This site asks a binder to do two kinds of chemistry at once: pair with the exposed backbone of a β-strand, and cover a nonpolar sheet surface bordered by arginines and other polar residues. The target is a pyridoxamine 5'-phosphate oxidase family protein from Chloroflexota, possibly a single domain of it, and the binder is a 71-residue minibinder. Nothing here has been tested at the bench; structures and outcomes are all model predictions.

Target sequence: MIQLTDEMREALANALTDRLPVILAYVGPGGQPSISFRGTAQVYSDDQIAIWARNPEGGLGHALAVNPRIALLYRNPEKRLGWQFHGRARIVDDEAVRRTVYDNSPEPERGADPERKGKAMIVDVDRVIARGQTLMER

Starting binder: SESFEFSSGGVEAKITINDDKTVSLKFTIKGKEFTMLMDKEEFLEALKIFPSALEALVDAGKAFYNAVKAQ

Modelled complex:
């Protein structure tokens, strides 16, 4: 069972303010392992993480349509926190979902997309790893 | 293209800013080499925003190596 915790919610919500990068790893064209940094990762539900994708046409949306498997990496060495969130991601154009994810994104990231041209990326979390061990799984 | 090296926690990464819109991250861990790719603009922006950006990229390379090795 996946049940994202209040600690995970707080950590992700504060990551940008703490100046800690959240890393998205995904499968790019031709099966190429690919990375991006994300500043808007947030707990969306008990078992979902959301990200505001400012450039949904920039290839990420296409890559996820071919292979939706992703990992998100968060670490805070000072608090000794670290998680890998493994799951399946999709780009969502639903207005209610977009509004929720945008409004819950940190102000610097909203300021970078003031016209709300992006889309929500929703991750259905399948497994969480902490300190090399499975903490929870679907 | 330009490249530089970064080391953290016993992992070496060679970072190449390619002539196209990509950056290649070549990791060497325990004699094994593999490459991850990212967008050039995102890479350059991340370096401005996150003091630990390069360390985070090395951590991602280690996580990938460990995931593949565990199979």
């Amino acid at each position: 069972m996946i049940q994202l915790t209040d600690e995970m919610r707080e950590a992700l919500a504060n990551a940008l303010t703490d100046r800690l990068p959240v890393i998205l790893a995904y499968v790019g064209p031709g099966g190429q392992p690919s990375i991006s940094f994300r500043g808007t990762a947030q707990v969306y539900s008990d078992d979902q993480i959301a990200i505001w994708a400012r450039n949904p046409e920039g290839g990420l949306g296409h890559a996820l349509a071919v292979n939706p498997r992703i990992a998100l990496l968060y670490r805070n060495p000072e608090k000794r926190l670290g998680w890998q969130f493994h799951g399946r991601a999709r780009i969502v154009d639903d207005e209610a979902v977009r509004r929720t994810v945008y409004d819950n994104s940190p102000e610097p990231e909203r300021g970078a997309d003031p016209e709300r041209k992006g889309k929500a990326m929703i991750v259905d979390v399948d497994r969480v790893i902490a300190r090399g061990q499975t903490l929870m799984e679907r | 293209s330009e490249s530089f090296e970064f080391s953290s926690g016993g992992v070496e990464a060679k970072i190449t800013i390619n002539d196209d819109k990509t950056v290649s991250l070549k990791f060497t861990i325990k004699g094994k080499e593999f490459t991850m790719l990212m967008d050039k603009e995102e890479f350059l922006e991340a370096l401005k925003i996150f003091p630990s950006a390069l360390e985070a990229l090395v951590d991602a390379g280690k996580a990938f190596y460990n995931a593949v090795k565990a199979q």

In the starting model, L37 in the binder's fourth strand forms backbone hydrogen bonds with target P33 and I35, while its neighbors M36 and M38 together cover target P33, I35 and F37. The binder's first helix and the following loop lie by target R19 and F37, and its second helix crosses the sheet, where binder D59 forms a salt bridge with target R75. Each round makes substitutions in the parent sequence, meaning the best binder so far, and is judged against it.

## Round 1: positions 49 and 53

I49→F with A53→D is computed to be strongly unfavorable. In the parent, the backbone of binder I49 hydrogen-bonds to target R19, and binder A53 rests on target F37. The variant cannot be placed reliably, so its contacts are unknown. A carboxylate against an aromatic ring is a plausible cost, but either substitution could be responsible.

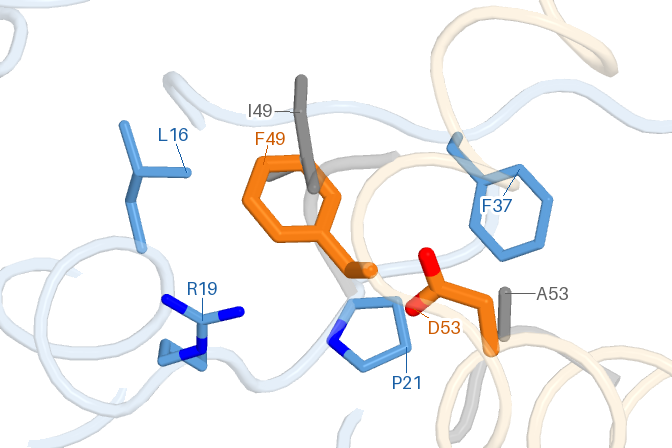
I49→F and A53→D overlaid on the parent's pose, with old side chains in gray, new ones in orange, and target L16, R19, P21 and F37 in blue. These views use one predicted model apiece and draw its polar contacts as dashes; the description keeps to bonds found in a majority of the models.

## Round 2: positions 37 and 56

Combining L37→W and A56→F is computed to be highly unfavorable. Tryptophan keeps the strand pairing and the contact with target Q32. On the second helix, phenylalanine keeps alanine's contact with target P21 but trades I23 for L20 and R75, which suggests that the ring cannot settle where the methyl group sits.

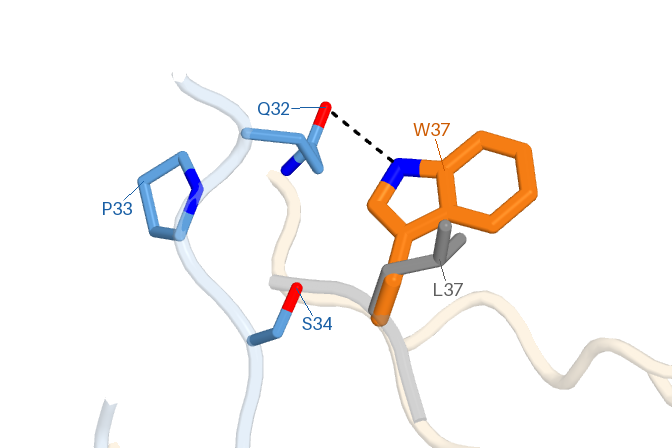
L37→W beside target Q32, P33 and S34.

## Round 3: positions 52 and 60

S52→N and A60→G together are computed to be favorable, and both enter the parent sequence. Binder loop residue 52 only grazes the target, before and after. In the second helix, A60 leans on target I23, whereas glycine just brushes target I23, A25, I35 and L73.

Binder M36 and F64 now reach target A25 and binder A63 reaches target Q84, while binder P51 and A53 draw away from target R19 and F37. Removing a methyl group may let the helix sit closer to the sheet, although glycine is not tested alone.

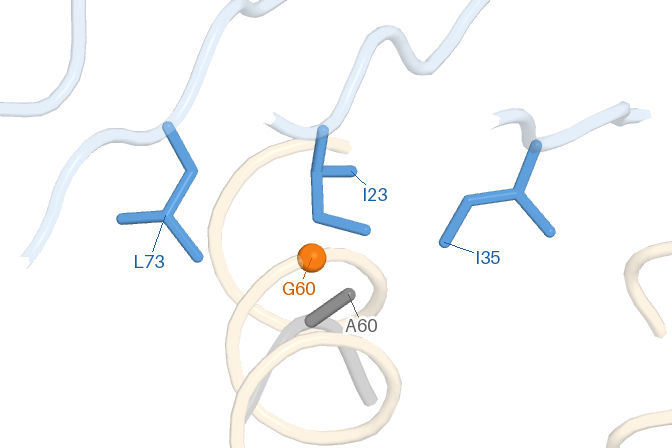
A60→G facing target I23, I35 and L73.

## Round 4: positions 63 and 67

The pair A63→S and A67→D is computed to be unfavorable. These second-helix residues gain hydrogen bonds to target Q84 and H86, respectively. However, residue 67 leaves target A71, binder E55 loses its salt bridge to target R75, and the binder's C-terminal end loosens from target R69. The new bonds may not repay the cost of stripping water from polar groups.

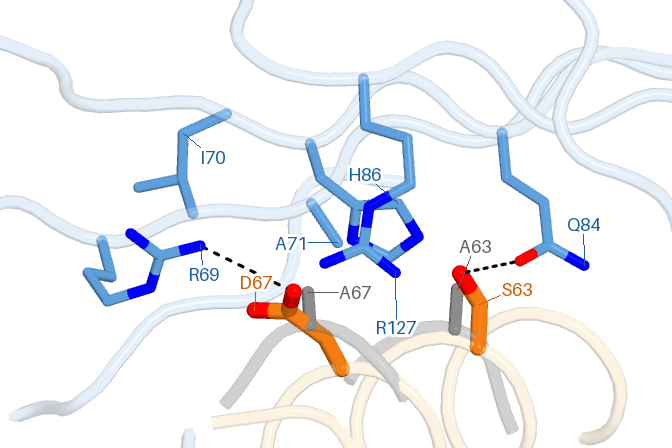
A63→S and A67→D with target R69, A71, Q84 and H86.

## Round 5: positions 37 and 55

With L37→V and E55→W, the computed result is unfavorable. Valine preserves the backbone pairing. Tryptophan gives up glutamate's salt bridge to target R75 and finds no lasting partner, and contacts elsewhere with target A25, F37 and Q84 drop away. The missing charge pair is a likely contributor.

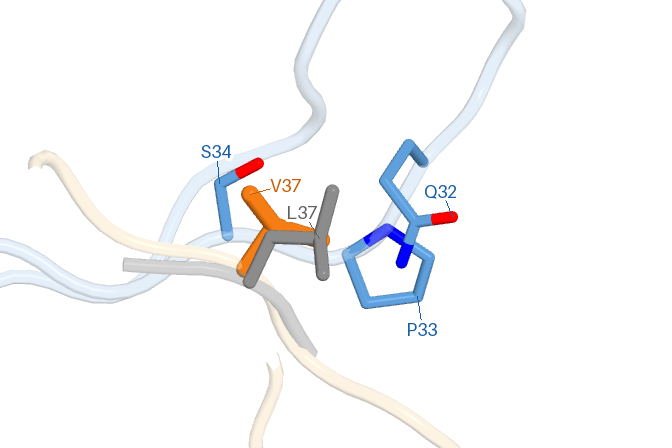
L37→V next to target Q32, P33 and S34.

## Round 6: positions 57 and 71

L57→I plus Q71→M is computed to be strongly unfavorable. From the second helix, leucine spans target I23, I35 and F37, but isoleucine reaches only F37. At the binder's C-terminus, methionine stays against target R69 without glutamine's hydrogen bond. Isoleucine is as nonpolar as leucine, so its reduced coverage probably reflects branching closer to the backbone.

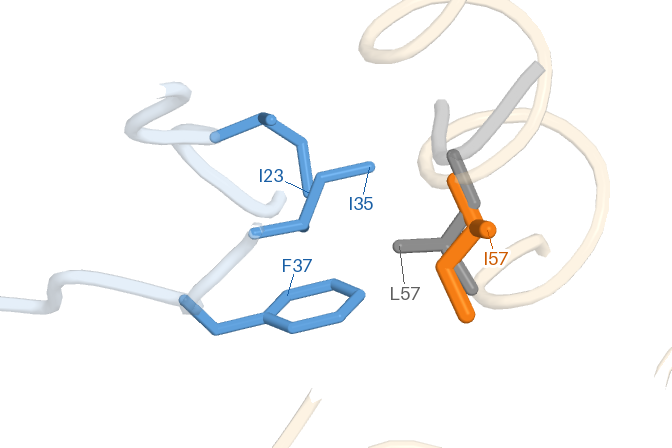
L57→I with target I23, I35 and F37.

## Round 7: positions 37 and 56

Introducing L37→T and A56→Y is computed to be very unfavorable. Threonine retains the strand pairing and adds a hydrogen bond to target S34. Tyrosine bonds to the backbone of target P21 and L73 and extends onto F37 and R75, while binder F50 loses target L20. These mostly richer contacts do not explain the result.

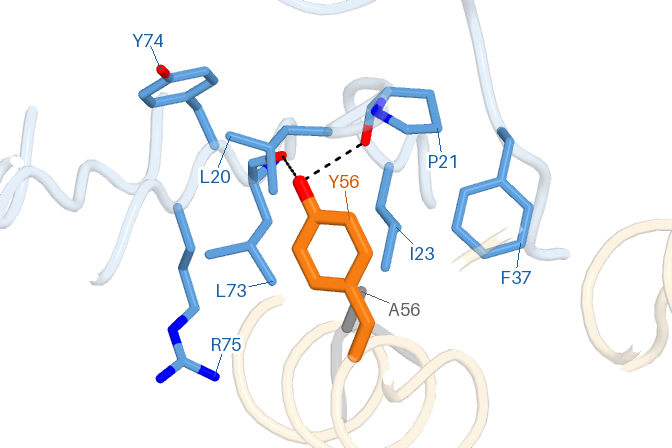
A56→Y among target P21, I23, F37, L73 and R75.

## Round 8: positions 42 and 57

E42→M and L57→Q are computed to be highly unfavorable, and no dependable complex emerges. In the parent, E42 on the binder's first helix lies against target S36 and F37 and hydrogen-bonds to the F37 backbone. Methionine cannot replace that bond, and glutamine would bring a polar amide into leucine's nonpolar patch. Both may hurt.

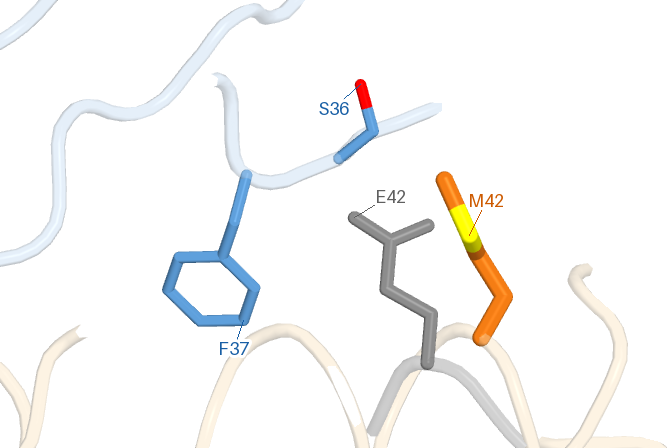
E42→M overlaid on the parent's pose, near target S36 and F37.

## Round 9: positions 38 and 57

For M38→W with L57→P, the effect is computed to be strongly unfavorable. Both original residues contact target I35 and F37, and the variant's binding mode is uncertain. Tryptophan may crowd this shared space, while proline, lacking a backbone NH, could disrupt the second helix.

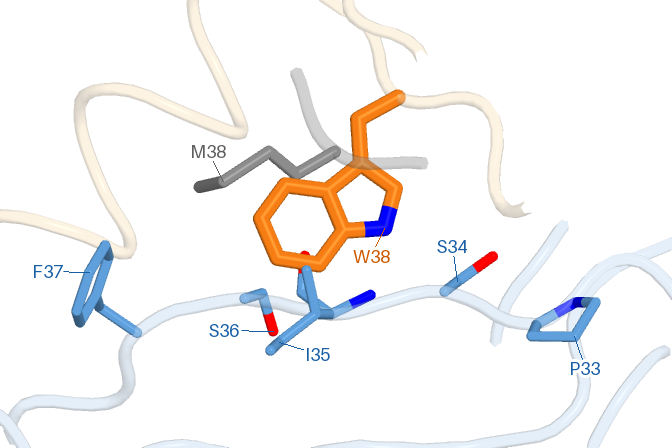
M38→W superposed on the parent's pose, along target P33 through F37.

## Round 10: positions 42 and 51

E42→P alongside P51→G is computed to be very unfavorable. The model finds no convincing placement. Proline removes the carboxylate that bonds to the backbone of target F37 and may distort the first helix. Binder P51 only skims target R19, so any cost of glycine may come from a looser loop.

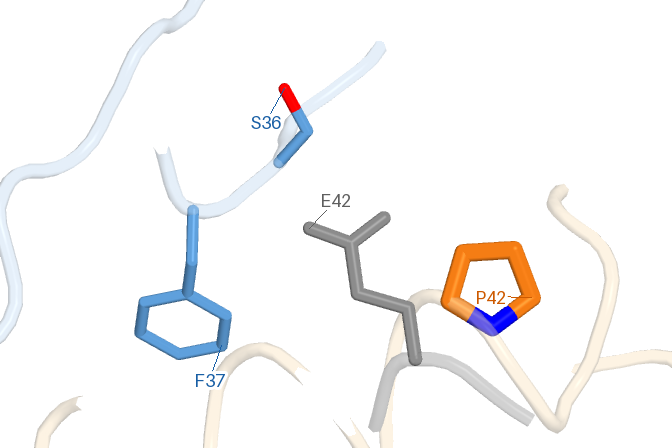
E42→P laid onto the parent's pose, with target S36 and F37.

## Round 11: positions 52 and 67

The substitutions N52→T and A67→K are computed to be unfavorable. Binder residue 52 remains peripheral, near target P21. Lysine keeps alanine's contact with target H86 but loses A71, as aspartate does, and the salt bridge from binder E55 to target R75 disappears again. A long, charged side chain may fit this spot less well than a methyl group.

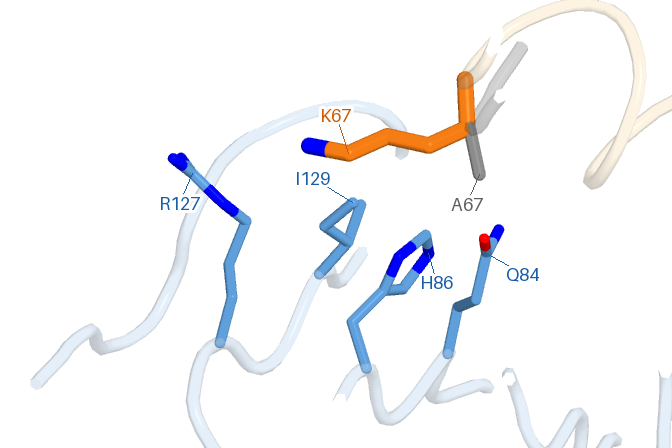
A67→K near target Q84, H86, R127 and I129, with the parent binder laid onto the variant's pose.

## Round 12: positions 56 and 57

Making A56→F and L57→A together is computed to be strongly unfavorable. Phenylalanine adds target L20 to the existing P21 and I23 contacts, but alanine at 57 gives up target I23 and I35, keeping only F37. Extra bulk at one helix position apparently cannot replace the leucine next door.

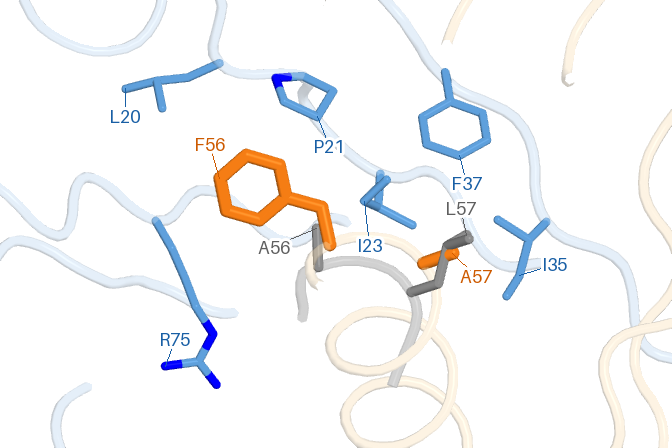
A56→F and L57→A with target L20, P21, I23, I35 and F37.

## Round 13: positions 46 and 50

A46→Q with F50→I is computed to be favorable, and both are carried forward. Glutamine, on the first helix, keeps alanine's contact with target F37. In the loop, isoleucine retains target P21 and F37 but releases R19 and L20, and binder E42 and A56 also lose some packing. The contacts offer no clear reason for the gain, but the aromatic ring at 50 appears dispensable.

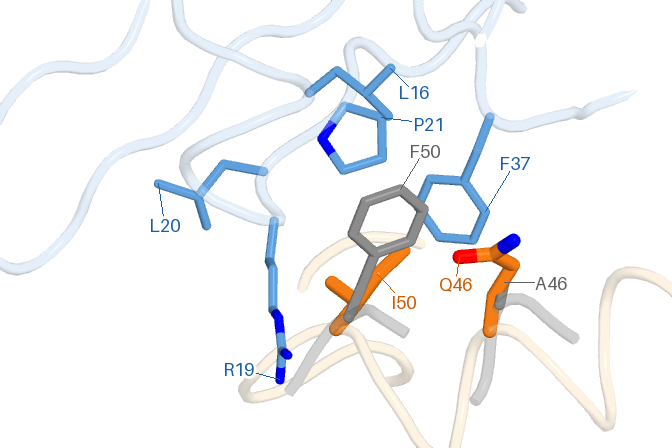
A46→Q and F50→I near target R19, L20, P21 and F37.

## Round 14: positions 36 and 38

The combination of M36→L and M38→N is computed to be highly unfavorable, with no trustworthy pose. In the parent, binder M36 covers target A25, P33, S34 and I35, and binder M38 covers target I35 and F37. Shorter replacements, one branched and one polar, probably follow this surface less well than flexible methionines.

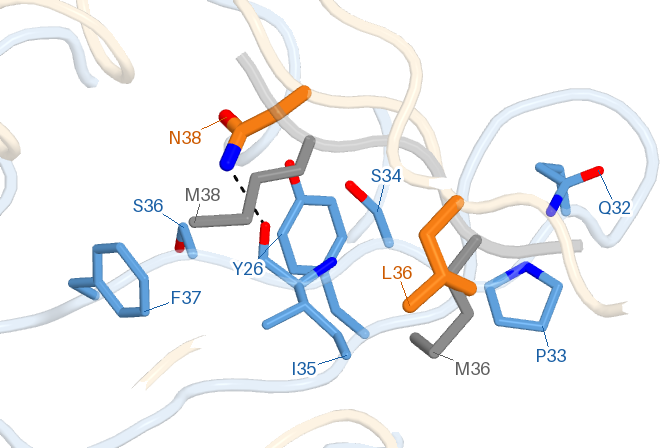
M36→L and M38→N along target Q32 through F37.

## Round 15: positions 64 and 71

F64→P and Q71→F are computed to be very unfavorable. The parent's F64 sits on target A25, Y26, V27 and P33, and its Q71 lies against target R69; the variant cannot be positioned with confidence. Proline removes a broad aromatic contact and may kink the helix, though its share of the loss is not isolated.

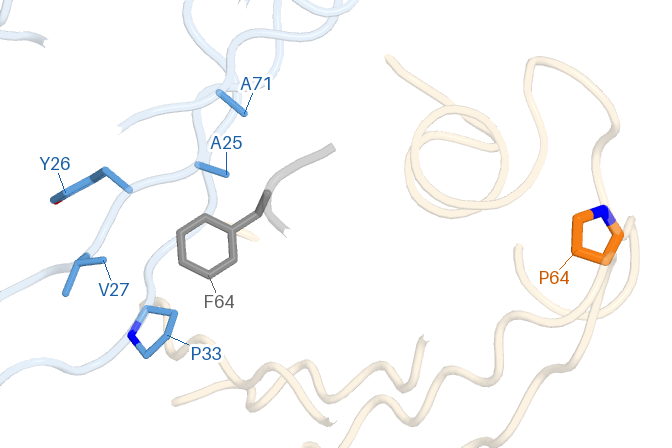
F64→P overlaid on the parent's pose, with target A25, Y26, V27 and P33.

## Round 16: positions 37 and 38

Pairing L37→H with M38→L is computed to be strongly unfavorable. The original residues supply the backbone pairing and nonpolar contact with target I35 and F37, and the variant has no reliable pose for comparison. Leucine may lack methionine's reach, or histidine may unsettle the strand.

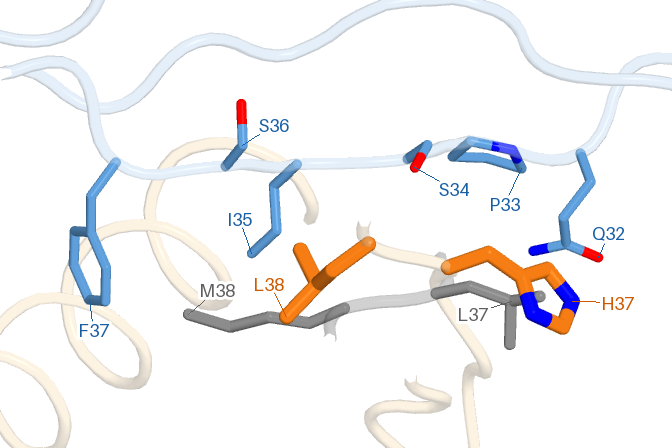
L37→H and M38→L beside target Q32, P33, I35 and F37.

## Round 17: positions 8 and 50

S8→Y plus I50→D is computed to be favorable, and the parent sequence takes up both. In the binder's first strand, serine has no stable target partner, while tyrosine lightly touches target R75. Aspartate gives up isoleucine's contacts with target P21 and F37 and just reaches R19 and L20.

Elsewhere, binder E42 regains target F37, binder A56 meets target R75, and the backbone of binder A67 bonds to target R69. A negative charge near target R19 may help, but no salt bridge is modelled and neither substitution is tested alone.

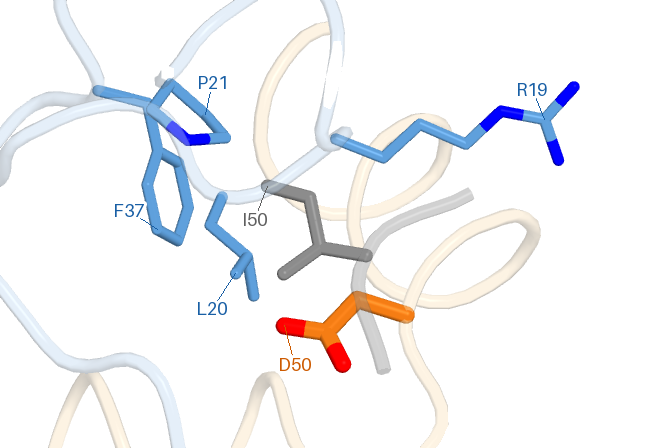
I50→D near target R19, L20, P21 and F37.

## Round 18: positions 64 and 67

F64→E with A67→L is computed to be highly unfavorable. Glutamate stays on target A25, Y26 and P33 but loses V27, probably leaving a charge in nonpolar surroundings. Leucine shifts from target A71 and H86 to R69 and I70, and the backbone bond to R69 is lost. Binder A63 and N66 also let go of target Q84, suggesting that this end of the helix moves.

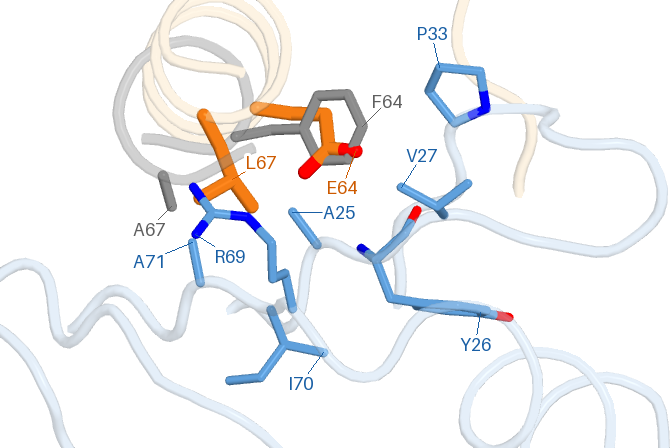
F64→E and A67→L with target A25, Y26, V27, P33, R69, I70 and A71.

## The resulting design

The best design is the one from round 17, carrying S8→Y, A46→Q, F50→D (by way of isoleucine), S52→N and A60→G. Relative to the start, this set is computed to be strongly favorable, and the interface is predicted with confidence. In this model, binder Q46 lies against target P21 and F37 and hydrogen-bonds to the backbone of target R19.

Final binder: SESFEFSYGGVEAKITINDDKTVSLKFTIKGKEFTMLMDKEEFLEQLKIDPNALEALVDGGKAFYNAVKAQ

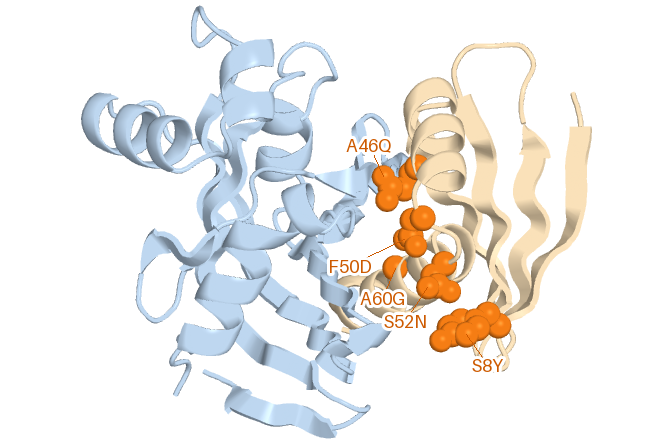
The whole final complex, with the target in pale blue, the binder in pale orange, and side chains that differ from the start as orange spheres.

## What this target wants

The predictions favor a paired strand supported by closely fitted nonpolar side chains. Binder L37 pairs through its backbone with target P33 and I35, flanked by flexible methionines at 36 and 38. From the second helix, a leucine at 57 covers target I35 and F37, and a phenylalanine at 64 covers target A25, Y26, V27 and P33. Small residues are preferred along the same helix, with alanine at 56, 63 and 67 and glycine at 60.

Around this core, the predictions favor polar partners: acidic residues at binder 55 and 59 for target R75, and glutamate at 42 and glutamine at 46 for the target's backbone. Binder position 50 need not be hydrophobic.

Because substitutions come in pairs, these single-position preferences are inferences. They argue against aromatic bulk at binder 56, larger residues at 67, reshaping 38 or 57, polar groups in the nonpolar core, and prolines in the helices. Added contacts or hydrogen bonds alone are a poor guide to better predicted binding.